A binder for this site on a cytoplasmic protein from Salmonella enterica faces a mixed chemical problem. Strands display aromatic and aliphatic side chains, while nearby loops offer charges and backbone groups that are also at ease in water. All structures and outcomes here are computed predictions, untested by experiment.

The target sequence: MRDIVTFSADNAGPEPDGIKIRPCKYAVAQTGYLVSAAEFEFVPLWRFYCLHCDRPVKLVMAQGQEPAHFMHVDNDLSDIAGTCPFVLKA

The starting 91-residue minibinder: MSEREEFYRILRILLRELVNSDPKNRKEFREILSMPPNESEIDMNAIFRMAIRLIAGYEELEDRMIEYYRKNRKEVIRAMRRELRRLLASQ

A model of the two together, with the target as the first chain:
């Protein structure tokens, strides 16, 4: 019925499901440098942050046809939906 | 126009917007520029990130700017320090 935190949808009304998270190619590593998801051969024990909103993101390695990317991980992104280009209002 | 020329033309526009839009940026950037270059690299990287945020939503342009910066980081940082000094001196 209810999805995990990244799917905060509740189909009580006529609107689409709540928040859609877009993958991003780049992030800010805990060192402060901009990094590409594609430069990693494995997921390091590092923290990454969204280059636009500074919220934590996780590195997801390439799988099948989907390239490596970063995705937002916070439980509640409703306060930045529509202002961060990678967190969309449905 | 070459990739390098396009990059610096756009970068200069973005840096000008950062300097002109907020007096706190002028103060902060002046403080960063007073540091030795080898001790302010992270701060310069943060300024580049602020510039990239101004073109959020222009994904293709954002990607080109980030890739050029990543491949030419030391060159770009040196050029950014020079441009920021120029912009701040005209204030």
């Amino acid at each position: 019925m209810r999805d995990i935190v990244t799917f905060s949808a509740d189909n009580a009304g006529p609107e689409p499901d709540g928040i859609k998270i877009r993958p991003c190619k780049y992030a800010v590593a805990q060192t402060g440098y901009l990094v590409s998801a594609a430069e990693f051969e494995f997921v390091p024990l590092w923290r990454f942050y969204c280059l636009h909103c500074d919220r934590p993101v996780k590195l997801v390695m390439a799988q099948g046809q989907e390239p490596a990317h970063f995705m937002h991980v916070d439980n509640d992104l409703s306060d930045i939906a529509g202002t961060c280009p990678f967190v969309l209002k449905a | 126009m070459s990739e390098r020329e396009e990059f610096y033309r756009i970068l200069r526009i973005l840096l000008r917007e950062l300097v002109n839009s907020d007096p706190k940026n002028r103060k902060e950037f002046r403080e960063i520029l007073s540091m030795p270059p080898n001790e302010s690299e992270i701060d310069m990287n943060a300024i580049f990130r602020m510039a990239i945020r101004l073109i959020a939503g222009y994904e293709e342009l954002e990607d080109r700017m980030i890739e050029y910066y990543r491949k030419n980081r030391k060159e770009v940082i040196r050029a950014m320090r020079r441009e920021l000094r120029r912009l701040l001196a005209s204030q």

Consider R to I at position 70, in the binder's fourth helix, where arginine lies against target Y26 and forms a salt bridge with E39. Does it raise, lower, or preserve predicted binding? It raises it, and this becomes the working design. Isoleucine contacts target Y26, L34, V35 and S36, while binder N45 and R73 gain hydrogen bonds to the L34 backbone. A snug nonpolar fit on the strands probably outweighs the lost charge pair.

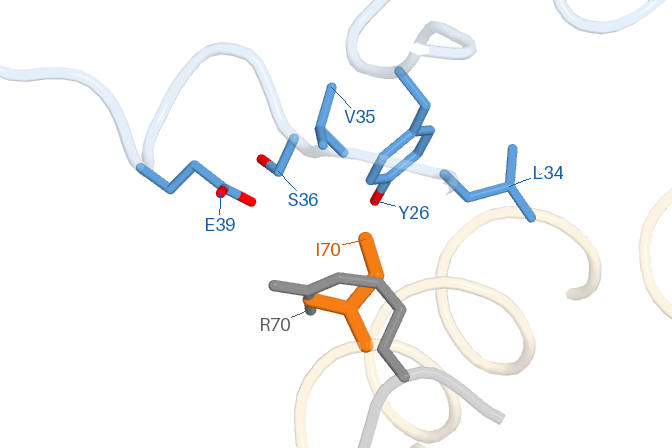
R to I at position 70, with the old side chain gray, the new one orange, and target Y26, L34, V35, S36 and E39 blue. Only one of the repeated predictions is pictured each time, with dashes for its possible hydrogen bonds; the description keeps to bonds found in a majority of the models.

One turn away, binder E67 rests on target Y26 and hydrogen-bonds to it. Is E to N at position 67 an improvement? No, it is predicted to be on par, so E67 stays. The shorter asparagine only grazes Y26, but binder D63 picks up a hydrogen bond to that tyrosine, which may compensate.

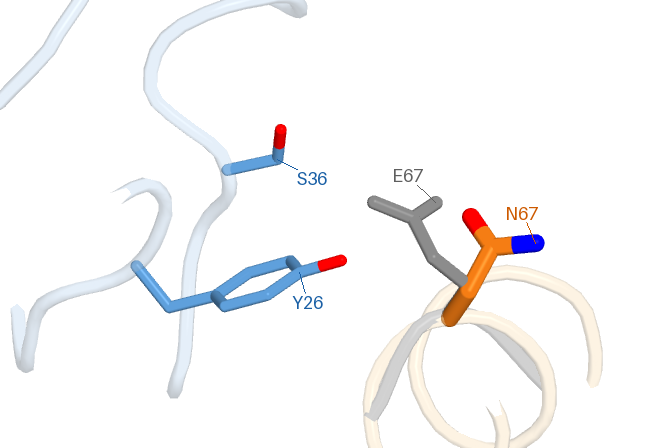
E to N at position 67, beside target Y26 and S36.

Binder I70 sits among target Y26, L34, V35 and S36. Does I to V at position 70 enhance binding? No, it reduces predicted binding. The complex cannot be modelled reliably, so contacts offer no explanation, though valine, one carbon smaller, may underfill the patch.

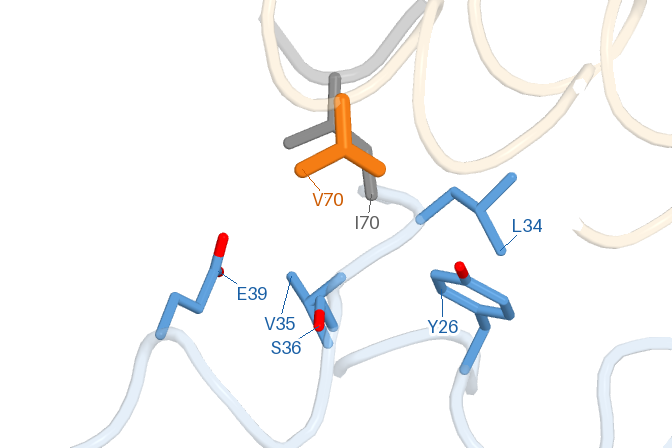
I to V at position 70, with target Y26, L34, V35 and S36.

Also in the fourth helix, binder D63 pairs with target K25 and touches Y26. What is the verdict on D to K at position 63? Detrimental, by prediction. No trustworthy bound arrangement emerges, but putting a positive charge beside K25 plausibly turns attraction into repulsion.

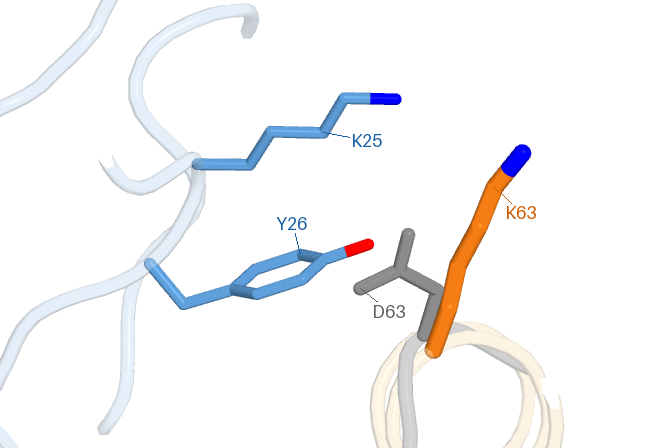
D to K at position 63, near target K25 and Y26.

In the binder's third helix, F48 leans on target L34. Does F to Y at position 48 bring stronger binding? No, predicted binding matches the working design, which keeps F48. Tyrosine still meets L34, though binder N45 and R49 lose their contacts with that residue. The added hydroxyl seems to offer nothing.

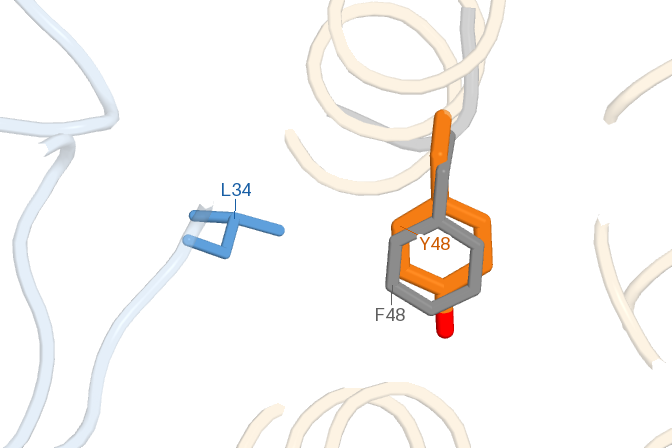
F to Y at position 48, with target L34.

From a binder loop, A56 just brushes target H52 and P85. Is there any binding penalty from A to V at position 56? None is predicted, and no bonus either, so alanine remains. Valine settles against both residues, suggesting that extra contact at this spot is worth little.

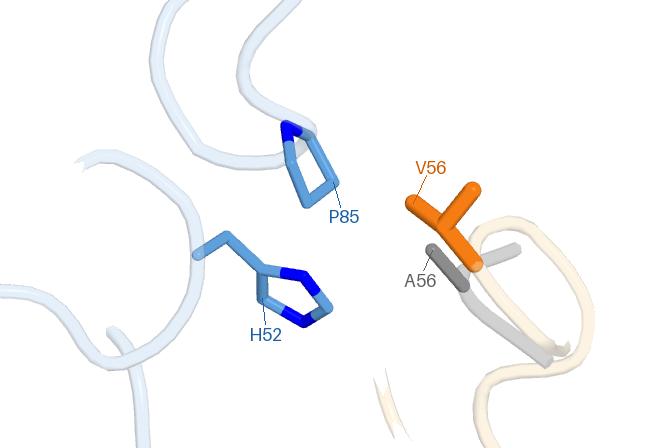
A to V at position 56, beside target H52 and P85.

Consider N to M at position 45, in the third helix, where asparagine touches target Y33 and hydrogen-bonds to the L34 backbone. Does predicted binding rise, fall, or hold? It rises, and M45 joins the working design. Methionine lies against Y33, which binder E41 and I42 no longer contact. Binder R49 gains a hydrogen bond to the target's G32 backbone, and binder I66 reaches L34. A flexible nonpolar chain probably suits the aromatic ring, although these surrounding shifts may also contribute.

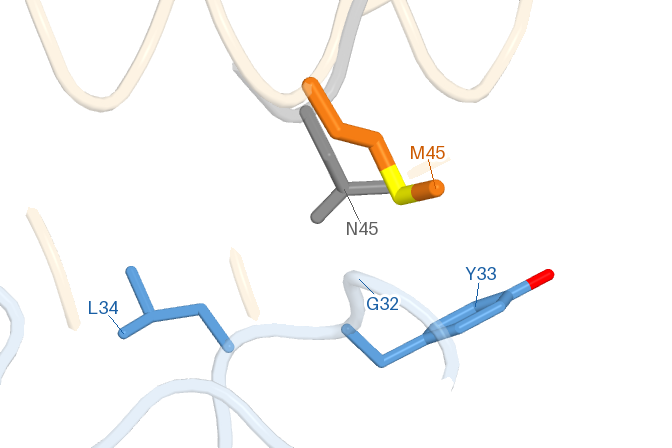
N to M at position 45, with target G32, Y33 and L34.

A turn along, binder R49 contacts target V28 as well as bonding to G32. Is R to S at position 49 an improvement? No, it is a predicted step backward. Serine scarcely reaches target V28 or L51, and is probably too short to hydrogen-bond across the gap.

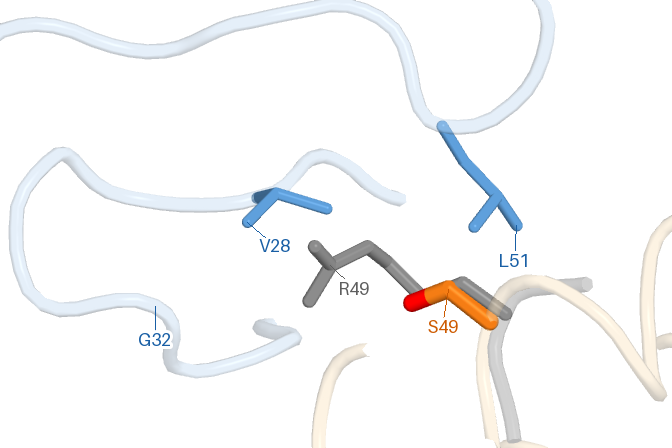
R to S at position 49, near target V28, G32 and L51.

Binder M45 rests on target Y33. Does M to S at position 45 enhance binding? No, modelled binding declines. Serine makes only glancing contact with target G32, Y33 and L34. Binder E41 and I42 return to Y33, while R73 leaves it. A small polar group apparently cannot stand in for methionine against the ring.

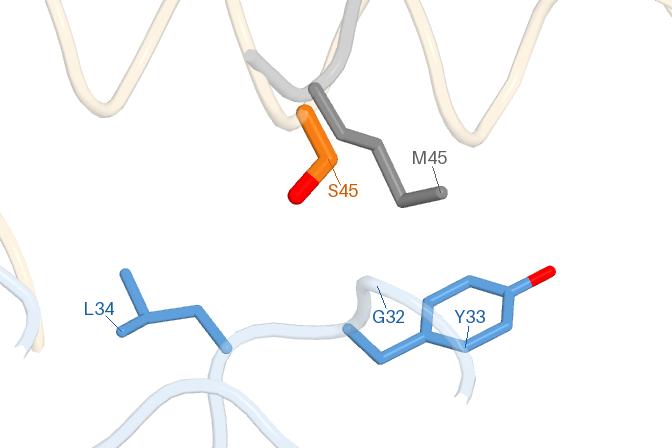
M to S at position 45, beside target G32, Y33 and L34.

From the fourth helix, binder E62 hydrogen-bonds to target H52. What is the verdict on E to N at position 62? Strongly detrimental, in the prediction. Asparagine hardly meets H52, likely because it is too short to keep the bond. Other changes may add to the cost: binder R49 trades its G32 bond for a salt bridge with target D54, and binder I66 comes away from L34.

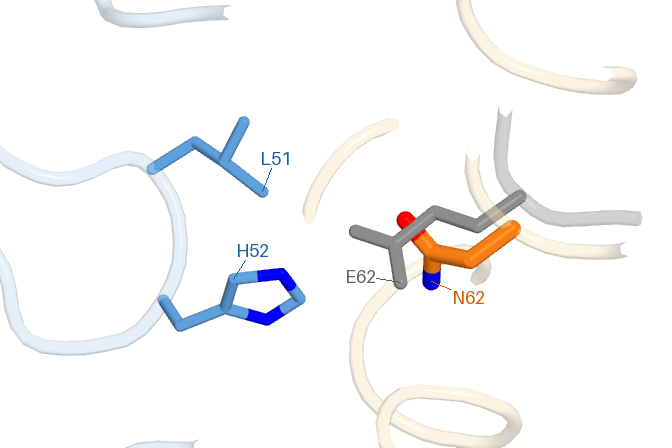
E to N at position 62, with target L51 and H52.

In the working design, R49 still touches target V28 and bonds to the G32 backbone. Does R to Q at position 49 bring stronger binding? Yes, stronger binding is predicted, and the replacement is carried forward. Glutamine hydrogen-bonds to the backbone of target L51 instead. Taken with the serine result, this suggests that the position needs enough reach to find a backbone partner, but no positive charge.

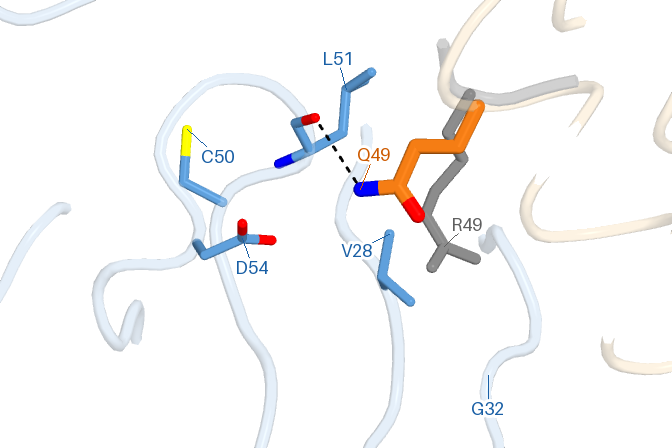
R to Q at position 49, among target V28, G32, C50, L51 and D54.

Binder I70 continues to cover target Y26, L34, V35 and S36. Is there any penalty from I to R at position 70, restoring the starting residue? Yes, a penalty is predicted. Arginine recovers the salt bridge with target E39 and touches Y26, L34 and S36, but misses V35, and binder R73 loses its bond to the L34 backbone. Again, fit appears to matter more here than charge pairing.

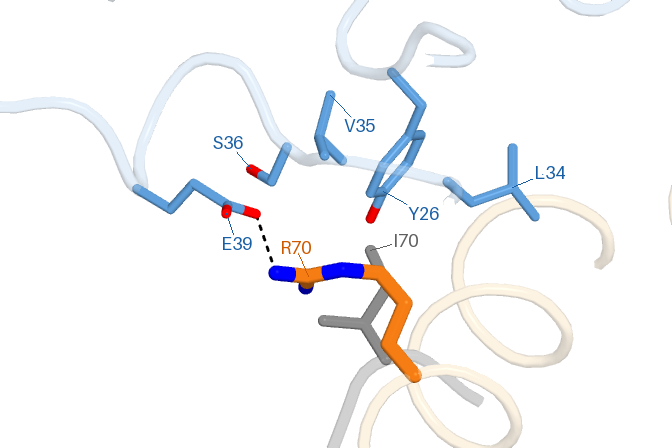
I to R at position 70, with target Y26, L34, V35, S36 and E39.

Consider I to V at position 70, on that same strand patch, now with binder M45 and Q49 present. Does it raise, lower, or preserve predicted binding? It lowers it sharply. Valine merely skims target L34 and E39, so nonpolar character seems insufficient without isoleucine's extra length.

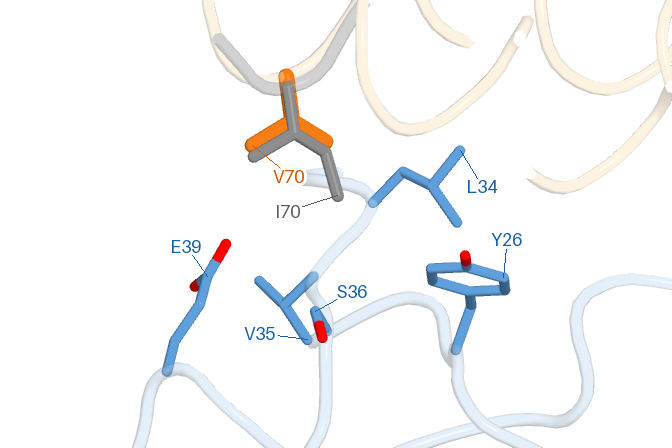
I to V at position 70, near target Y26, L34, V35, S36 and E39.

In the third helix, binder R53 hydrogen-bonds to the backbones of target L51 and H52, lies against H52, and forms a salt bridge with D54. Is R to Y at position 53 an improvement? No, it is predicted to be a long step backward. The binder's placement is too uncertain to read contacts from, but a rigid, neutral ring is unlikely to reproduce arginine's network.

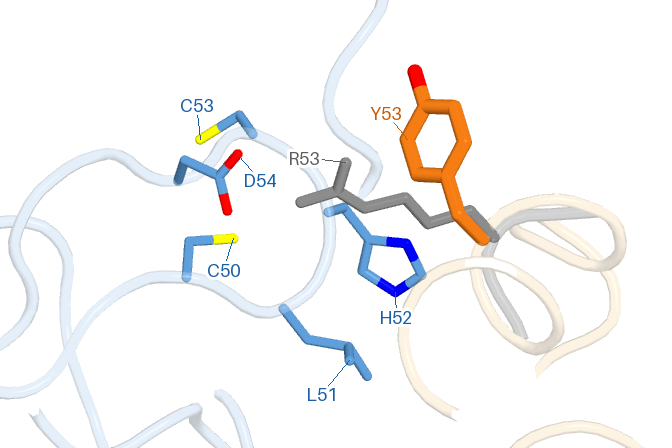
R to Y at position 53, beside target C50 through D54.

Does R to V at position 53, exchanging that partner of target L51, H52 and D54 for a compact nonpolar residue, enhance binding? No, it greatly reduces computed binding. Valine has only faint contact with L51 and H52, although binder Q49 now nestles against L51. The likely trouble is a side chain with neither charge nor hydrogen-bond donors.

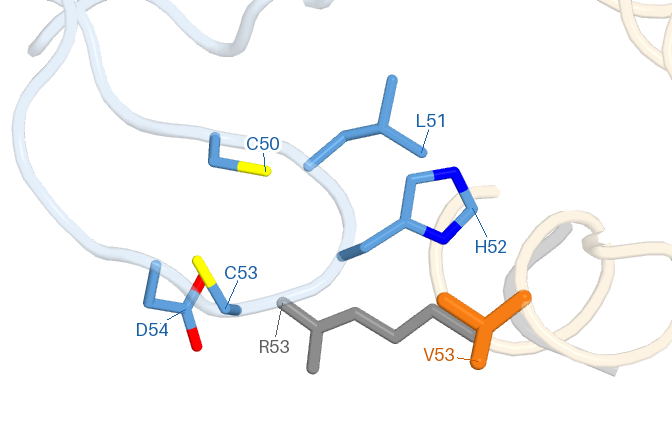
R to V at position 53, with target L51, H52 and D54.

What is the verdict on R to S at position 53, which puts a small polar group where arginine engages the same target loop? Severely detrimental, by prediction. Serine is almost out of reach of L51 and H52. Polarity alone seems a poor substitute for arginine's combination of length, donors and charge.

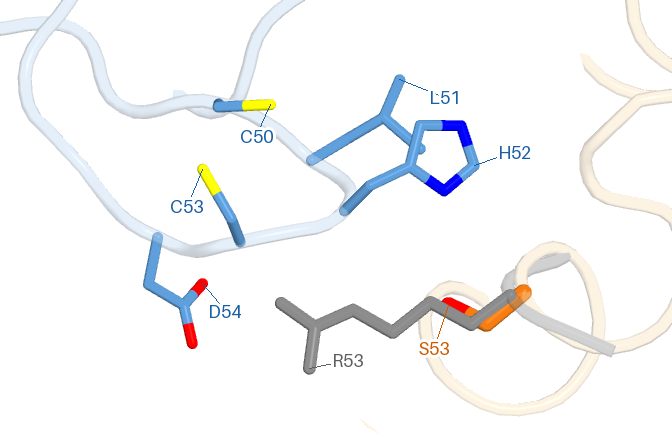
R to S at position 53, near target L51, H52 and D54.

The best design overall carries N to M at position 45, R to Q at position 49 and R to I at position 70. It is predicted to bind far better than the start, and its interface is modelled with confidence.

Its sequence: MSEREEFYRILRILLRELVNSDPKNRKEFREILSMPPNESEIDMMAIFQMAIRLIAGYEELEDRMIEYYIKNRKEVIRAMRRELRRLLASQ

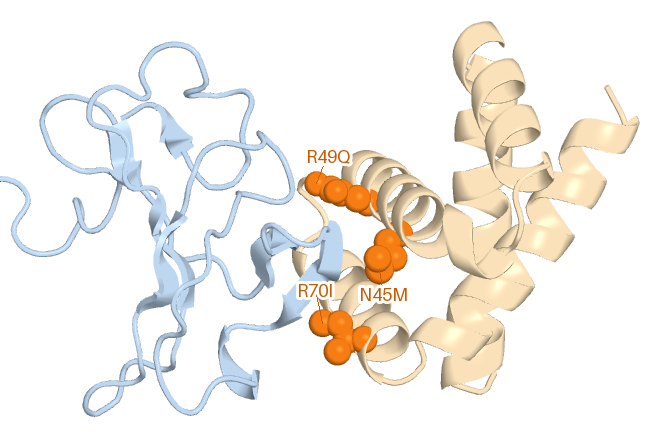
The whole final complex, with the target pale blue, the binder pale orange, and side chains that differ from the start as orange spheres.

On the target's strands, the predictions favor nonpolar side chains of sufficient size: isoleucine at binder position 70 against Y26 and L34 through S36, and methionine at 45 against Y33. Either phenylalanine or tyrosine at 48 serves against L34, alongside binder I66 and Y69.

On the target's loops, they favor polar partners with suitable reach and charge: arginine at binder position 53 for L51, H52 and D54, glutamate at 62 for H52, glutamine at 49 for the L51 backbone, and aspartate at 63 for K25. Positions 56 and 67 tolerate the replacements tried, without gain. The predictions argue against serine at 45 or 49, asparagine at 62, lysine at 63, valine or arginine at 70, and giving up the arginine at 53.